# Reading a nanobody interface, swap by swap

The target is a DUF2388 domain-containing protein from Pseudomonas: MITVDGMSDISGLKKRVYSVEEIEASRYYLASDGMLQAAYFTSALQRFRQESPDSELNDLAVAALISSQ

The starting binder is a nanobody: QVQLQESGGGLVQPGGSLRLSCAASGFTFSNYWMSWVRQAPEKGLEWVSTIYENGNLTYYKDSVKGRFTVSRDNAKNTLYLQMNSLKPEDAAQYYCARFNLRNLSYYRMGVDLRGQGTQVTVSS

Predicted structure:
Amino acid sequence: MITVDGMSDISGLKKRVYSVEEIEASRYYLASDGMLQAAYFTSALQRFRQESPDSELNDLAVAALISSQ
Amino acid sequence: QVQLQESGGGLVQPGGSLRLSCAASGFTFSNYWMSWVRQAPEKGLEWVSTIYENGNLTYYKDSVKGRFTVSRDNAKNTLYLQMNSLKPEDAAQYYCARFNLRNLSYYRMGVDLRGQGTQVTVSS
Repeated sequence: MITVDGMSDISGLKKRVYSVEEIEASRYYLASDGMLQAAYFTSALQRFRQESPDSELNDLAVAALISSQ
Repeated sequence: QVQLQESGGGLVQPGGSLRLSCAASGFTFSNYWMSWVRQAPEKGLEWVSTIYENGNLTYYKDSVKGRFTVSRDNAKNTLYLQMNSLKPEDAAQYYCARFNLRNLSYYRMGVDLRGQGTQVTVSS
């Protein structure tokens, strides 16, 4: 399990359900250092930003969060 | 001194094989994911493969899947890329890269160190 030590507000984030396709796309986005952005990741990221508008996580950190599910 | 040093590049015919190595020093190698990236002339940097810190998961760009195998030996602080069935489009400068996963909420996680690279040339 990858630990994201710098995300001090993770305990306040709502638990979210992502589809298998969204999780897989997030894993590839993360593994590729953001170089491969599939449509399913774009959709998952957009939903994350809508549901957590005050989050300061960058896109790679969001991908790491989604990937851990 | 934090350093990555690639080796094993060279000239090979289409269909041939090469094995790249990357020696890491100055940091705890087993704490990091490692990646291979490549750059051909006048092209941007292209991701090739990533391997988790204990080697239990690997990811590949679709165009190399089945032909390339990434591996690591944490006792030797070395990352490898076995490249089989090489094609002209694989010719590039290949870099190993350290992937940092320990970030504060505001810092970008991802590649934070690359070596000088090793050249792979594929010619008929």

The site has two parts. Target R27, Y28, L30, A31 and S32 lie on a helix that leads into a loop carrying D33 and M35. Nearby, loop residue N58 and helical L60, A61 and A64 form a second, mostly nonpolar patch.

The binder covers the first part with framework residues L45 and W47 and with all three of its variable loops, the CDRs. CDR3 also reaches the second patch. Numbering runs sequentially along each chain, without an antibody scheme.

Every structure and outcome here comes from a computer prediction, not a laboratory assay. Each trial makes one or more swaps in the template, the best binder so far, and is compared with it.

## Trial 1: Y59Q

If you make Y59Q in this binder, predicted binding goes down sharply. In CDR2, Y59 lies against target R27, Y28 and A31. With glutamine there, the binder cannot be placed reliably. A flexible, polar side chain is probably a poor substitute for the broad face of a ring.

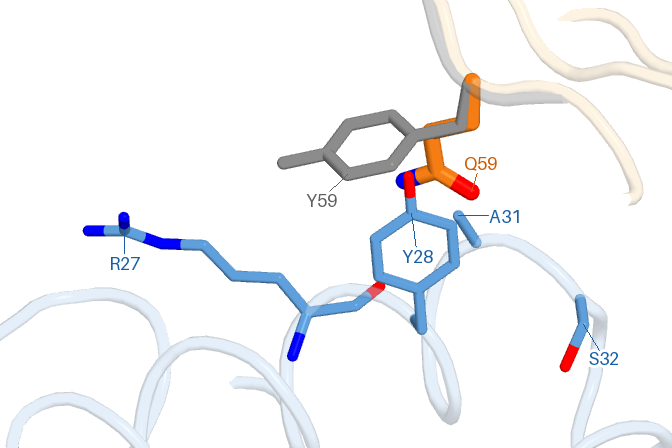
Y59Q overlaid on the template's pose near target R27, Y28, A31 and S32, with the old side chain gray, the new one orange and target residues blue. Throughout, dashed lines are the polar contacts of just the one model drawn; a bond that most other predictions lack is treated as absent in the text.

## Trial 2: W33L

The binder is changed by W33L, and what follows is a large predicted impairment. W33, in CDR1, touches target I2 and L30, while the leucine variant has no dependable pose. Leucine is still hydrophobic, so the position may need tryptophan's reach and flat surface too.

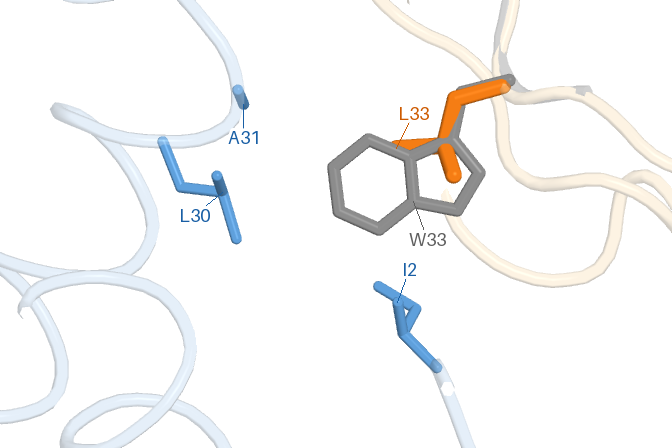
W33L overlaid on the template's pose, with target I2, L30 and A31.

## Trial 3: T50M

The T50M variant is predicted to bind far less tightly than the template. T50, in CDR2, rests against target A31 and hydrogen-bonds to its backbone. Methionine lacks the hydroxyl and may be too long for the space, though the variant's placement is too uncertain to show a clash.

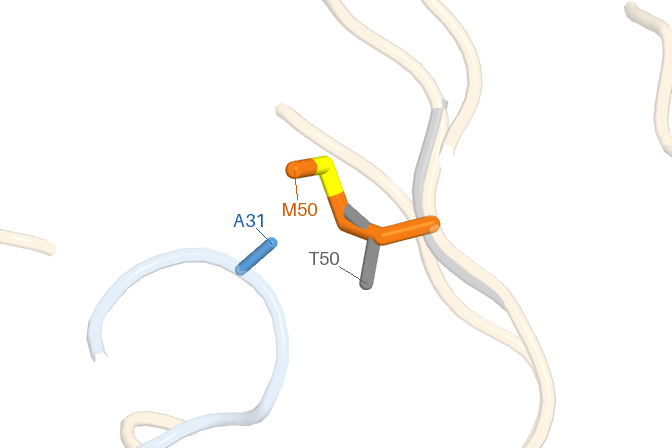
T50M overlaid on the template's pose beside target A31.

## Trial 4: L104D

With L104D, modelled binding appears enhanced. Neither side chain holds a steady target contact from this CDR3 position, but the pose shifts, and binder M109 trades target L60 for L30. The benefit seems indirect, and the contacts do not establish its cause. L104D joins the template.

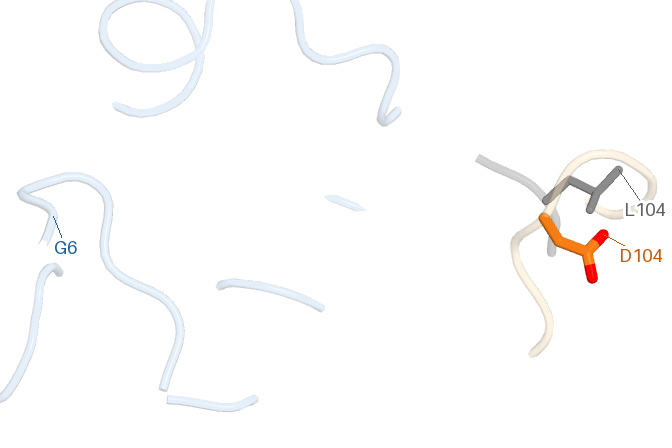
L104D, shown with target G6.

## Trial 5: Y107G

Make Y107G, and predicted binding goes up. Neither residue at this CDR3 position touches the target consistently, so contacts cannot explain the gain. Glycine removes a bulky ring and allows more backbone angles, which might help the loop settle. The template now carries L104D + Y107G.

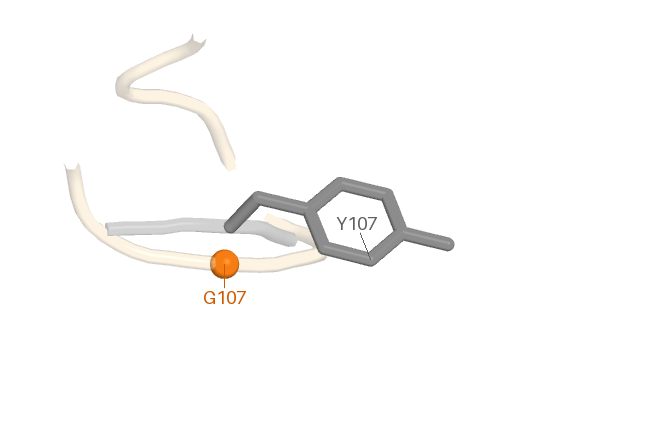
Y107G, with no target residue close enough to draw.

## Trial 6: S35G + N103S + V111I

Changing the binder by S35G + N103S + V111I brings a severe predicted impairment. In the template, S35 of CDR1 grazes target A31. In CDR3, N103 meets target A61, and V111 lies against target D33 while bonding to it through the binder backbone.

The variant has no trustworthy pose. Isoleucine could crowd D33, or the two smaller residues could remove support, but these effects cannot be separated.

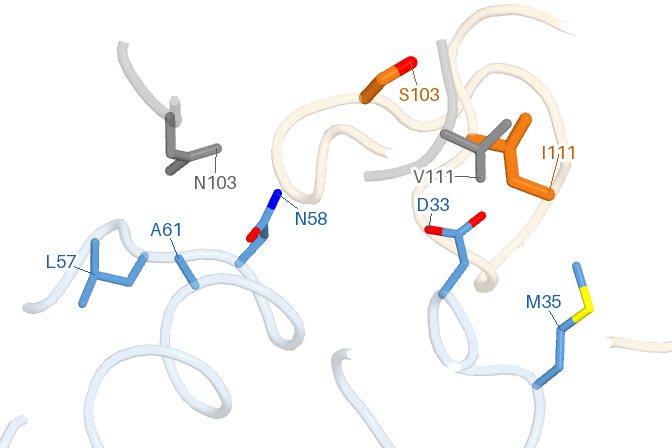
N103S and V111I overlaid on the template's pose, with target D33, M35, L57, N58 and A61.

## Trial 7: W33I + Y59E + R108S

The W33I + Y59E + R108S variant is expected to bind much less tightly than the template. Beforehand, binder W33 touches target L30, Y59 spans target R27, Y28 and A31, and R108 in CDR3 brushes target N58. Afterward, the docking is uncertain. Losing two aromatic rings is a plausible cause, given trials 1 and 2, although no one swap can take the blame.

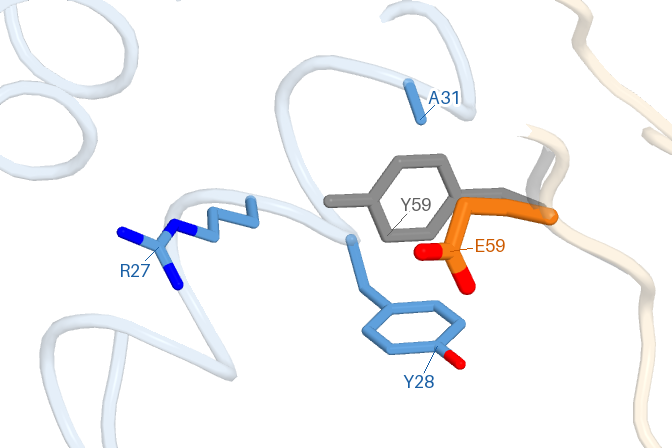
Y59E overlaid on the template's pose, with target R27, Y28 and A31.

## Trial 8: Y52E

In the presence of Y52E, computed binding appears essentially unaffected. This CDR2 position has no lasting target contact with either side chain, which may be why it accepts a charge. Elsewhere, binder W33 gains target A31, Y59 loses target R27, and framework K65 loses its hydrogen bond to target Y28. The swap is not kept.

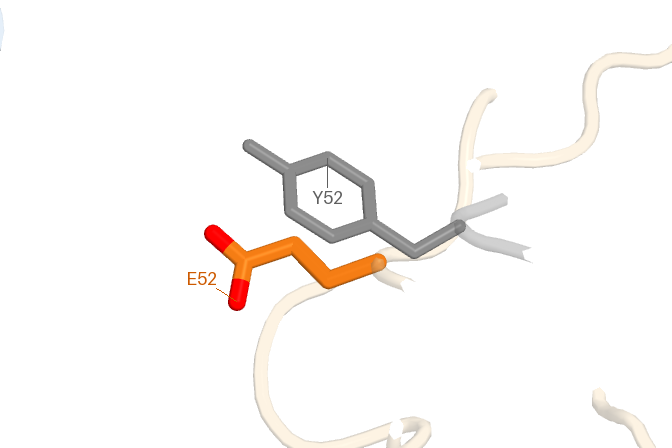
Y52E, with no target residue near enough to show.

## Trial 9: T50M

If you repeat T50M on the current template, predicted binding again falls steeply. Threonine still touches target A31 and bonds to its backbone, and methionine again leaves the complex unresolved. The CDR3 swaps apparently do nothing to relax the preference for a small hydrogen-bonding residue here.

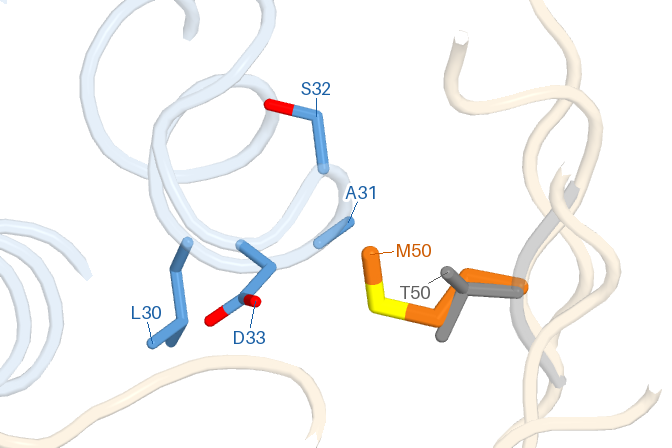
T50M overlaid on the template's pose, with target L30, A31, S32 and D33.

## Trial 10: W33Y + N103V + R108E

The binder takes W33Y + N103V + R108E, and the predicted result is a large impairment. The original residues meet target L30, A61 and, lightly, N58, respectively. Their replacements yield no reliable arrangement. A smaller ring, a lost amide and a reversed charge arrive together, so we cannot tell whether tyrosine alone would serve at position 33.

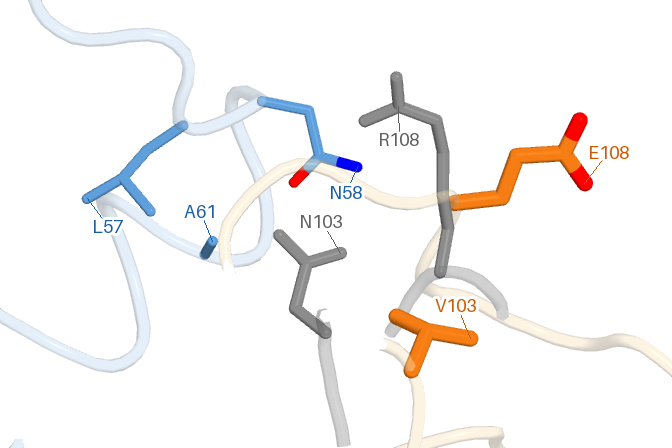
N103V and R108E overlaid on the template's pose, with target L57, N58 and A61.

## Trial 11: R108L

The R108L variant is modelled as binding far less tightly than the template. R108 makes only glancing contact with target N58, yet leucine leaves the binder without a convincing placement. So slight a contact does not explain the loss. Arginine's charge or polarity may help CDR3 hold a suitable shape.

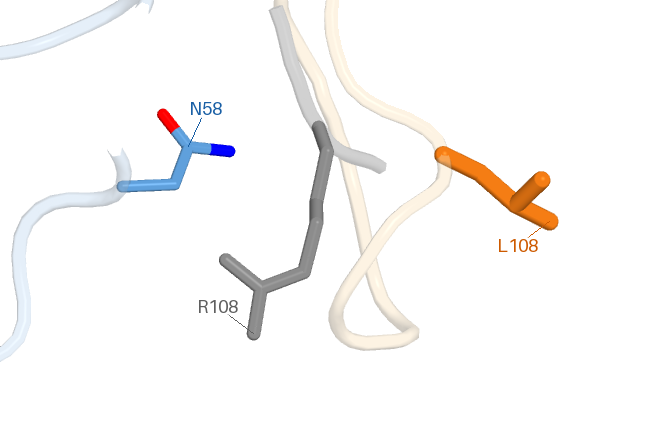
R108L overlaid on the template's pose beside target N58.

## Trial 12: Y59F

With Y59F, predicted binding appears about the same. Phenylalanine keeps tyrosine's contacts with target R27, Y28 and A31. Set beside Y59Q, this suggests that the ring does the work and the hydroxyl is dispensable. The template retains Y59.

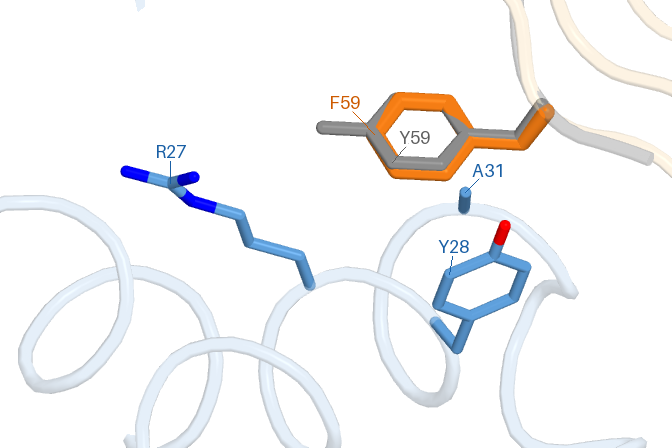
Y59F, shown with target R27, Y28 and A31.

## Trial 13: M109V

If you make M109V, predicted binding goes down. M109, in CDR3, reaches target L30 and A64, whereas valine touches L60 and A61. A short, branched side chain still finds nonpolar partners, but probably cannot span the two parts of the site as flexible methionine does.

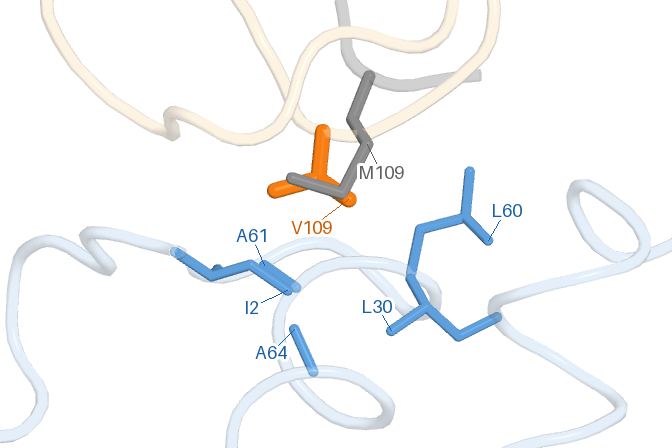
M109V, shown with target I2, L30, L60, A61 and A64.

## Trial 14: N103Y

The binder is changed by N103Y, and the computed effect on binding is impairment. Tyrosine preserves asparagine's contact with target A61, adds target L57 and hydrogen-bonds to the backbone of target E56. Meanwhile, binder M109 loses target L30. The larger ring may win its local contacts at the expense of the whole loop's fit, and N103 stays.

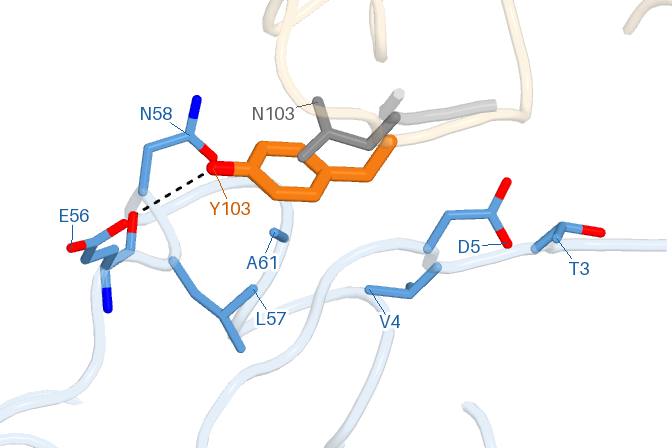
N103Y with the template overlaid on the new pose, near target residues including E56, L57, N58 and A61.

## Trial 15: F99I

The F99I variant is predicted to bind much more weakly than the template. F99, early in CDR3, sits against target L30 and D33, where helix gives way to loop. Isoleucine produces no well-defined complex, suggesting that a branched hydrophobe cannot fill the place of this flat ring.

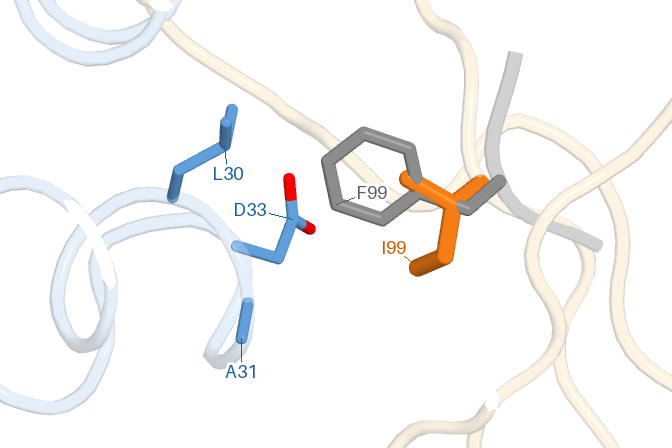
F99I overlaid on the template's pose, with target L30, A31 and D33.

## Trial 16: G110V

In the presence of G110V, modelled binding appears greatly diminished. G110, in CDR3, just skims target D33 and L60, and the valine variant cannot be positioned with confidence. There may be no room for a side chain, or the loop may need a backbone shape that valine resists.

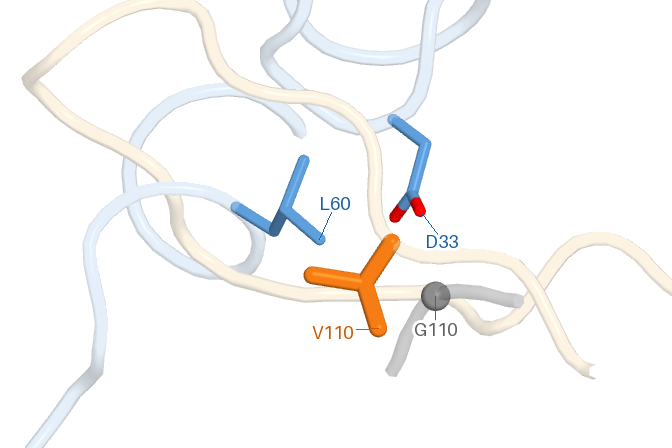
G110V overlaid on the template's pose, with target D33 and L60.

## Trial 17: Y52E + L57Y + D104L

Make Y52E + L57Y + D104L, and predicted binding goes up. The two CDR2 positions have no steady target contact before or after. The restored L104, however, settles against target L60 and A61, a nonpolar surface that suits leucine and that aspartate did not engage.

Other CDR3 contacts change too. Binder L101 gains target L30, the G107 backbone hydrogen-bonds to target N58, and M109 gains target D33 while giving up L30 and A64.

Why does leucine fit now, when removing it helped in trial 4? Perhaps G107, introduced since, lets the loop present it differently, though the CDR2 swaps may also contribute. All three swaps enter the template.

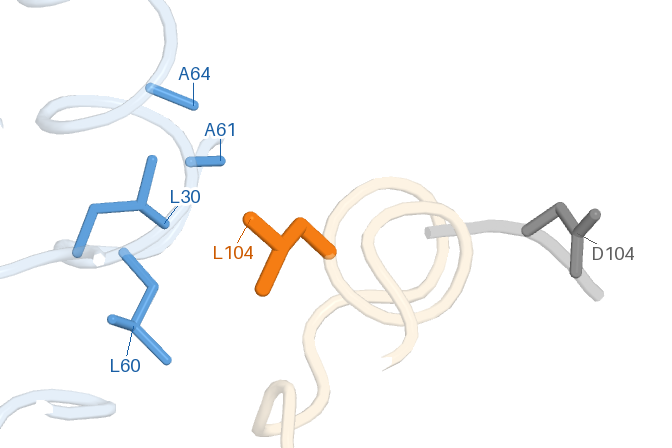
D104L with the previous template overlaid on the new pose, near target L30, L60, A61 and A64.

## Trial 18: F99R + R102S + G107Y

Changing the binder by F99R + R102S + G107Y leads to a large predicted impairment. R99 replaces phenylalanine's packing with a salt bridge to target D33 and hydrogen bonds to the backbone of target L30 and A31. Position 102, also in CDR3, has no stable target contact either way.

Y107 loses glycine's backbone bond to target N58, binder L104 leaves target L60 and A61, and binder L45 leaves target M35. The new polar bonds apparently cannot make up for these losses, though no single swap is isolated.

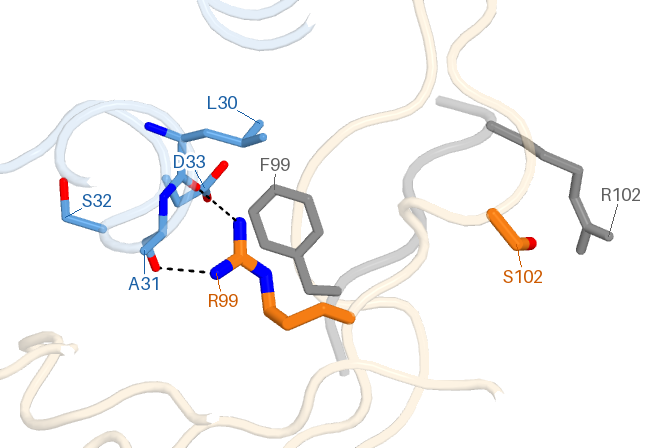
F99R and R102S, shown with target L30, A31, S32 and D33.

## Trial 19: Y59L

The Y59L variant is expected to bind far less tightly than the template. Tyrosine covers target R27, Y28 and A31, while leucine leaves the pose in doubt. Since phenylalanine is tolerated here and glutamine is not, aromatic shape seems to matter more than hydrophobicity alone.

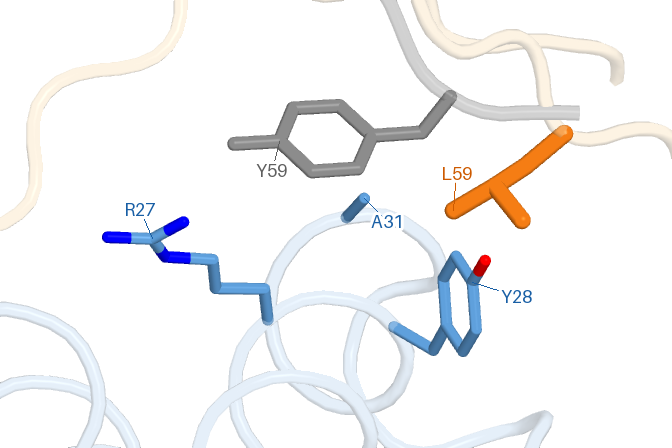
Y59L overlaid on the template's pose, with target R27, Y28 and A31.

## The best design and what the target wants

The best design overall is the one from trial 17: QVQLQESGGGLVQPGGSLRLSCAASGFTFSNYWMSWVRQAPEKGLEWVSTIEENGNYTYYKDSVKGRFTVSRDNAKNTLYLQMNSLKPEDAAQYYCARFNLRNLSYGRMGVDLRGQGTQVTVSS

It differs from the start by Y52E + L57Y + Y107G, with position 104 back at leucine. Its predicted binding is far better than the start's, and its interface is modelled with confidence.

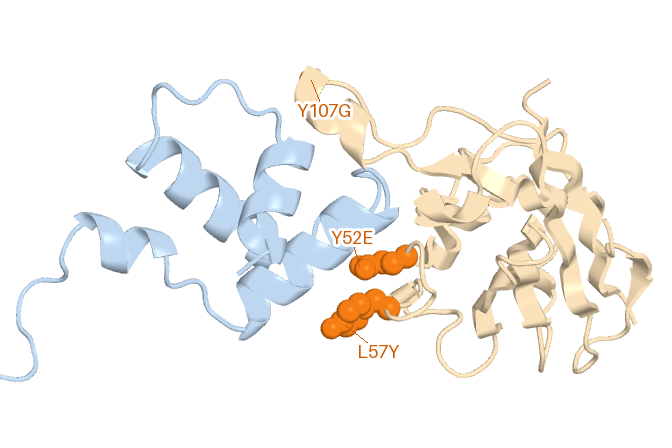
The final complex, with the target pale blue, the binder pale orange and the side chains that differ from the start as orange spheres.

Along the target helix from R27 to S32, the predictions favor aromatic binder residues: tryptophan at 33, tyrosine or phenylalanine at 59, and phenylalanine at 99. They also favor the small, hydroxyl-bearing T50 against the backbone of target A31. Framework W47 bonds to that same backbone and joins L45 in covering target M35, although neither is varied here.

In CDR3, the favored arrangement puts nonpolar L101 on target L30 and L104 on target L60 and A61, with flexible M109 between target D33 and L60. The binder backbone supplies the hydrogen bonds, from G107 to target N58 and from G110 and V111 to target D33. Glycine is preferred at both 107 and 110.

The predictions argue against trading the interface rings for aliphatic or polar side chains, adding bulk at binder positions 50, 103, 107 or 110, shortening M109, or making R108 hydrophobic. They also favor judging a swap by the fit of the whole loop, since a new hydrogen bond or salt bridge can come with a poorer design.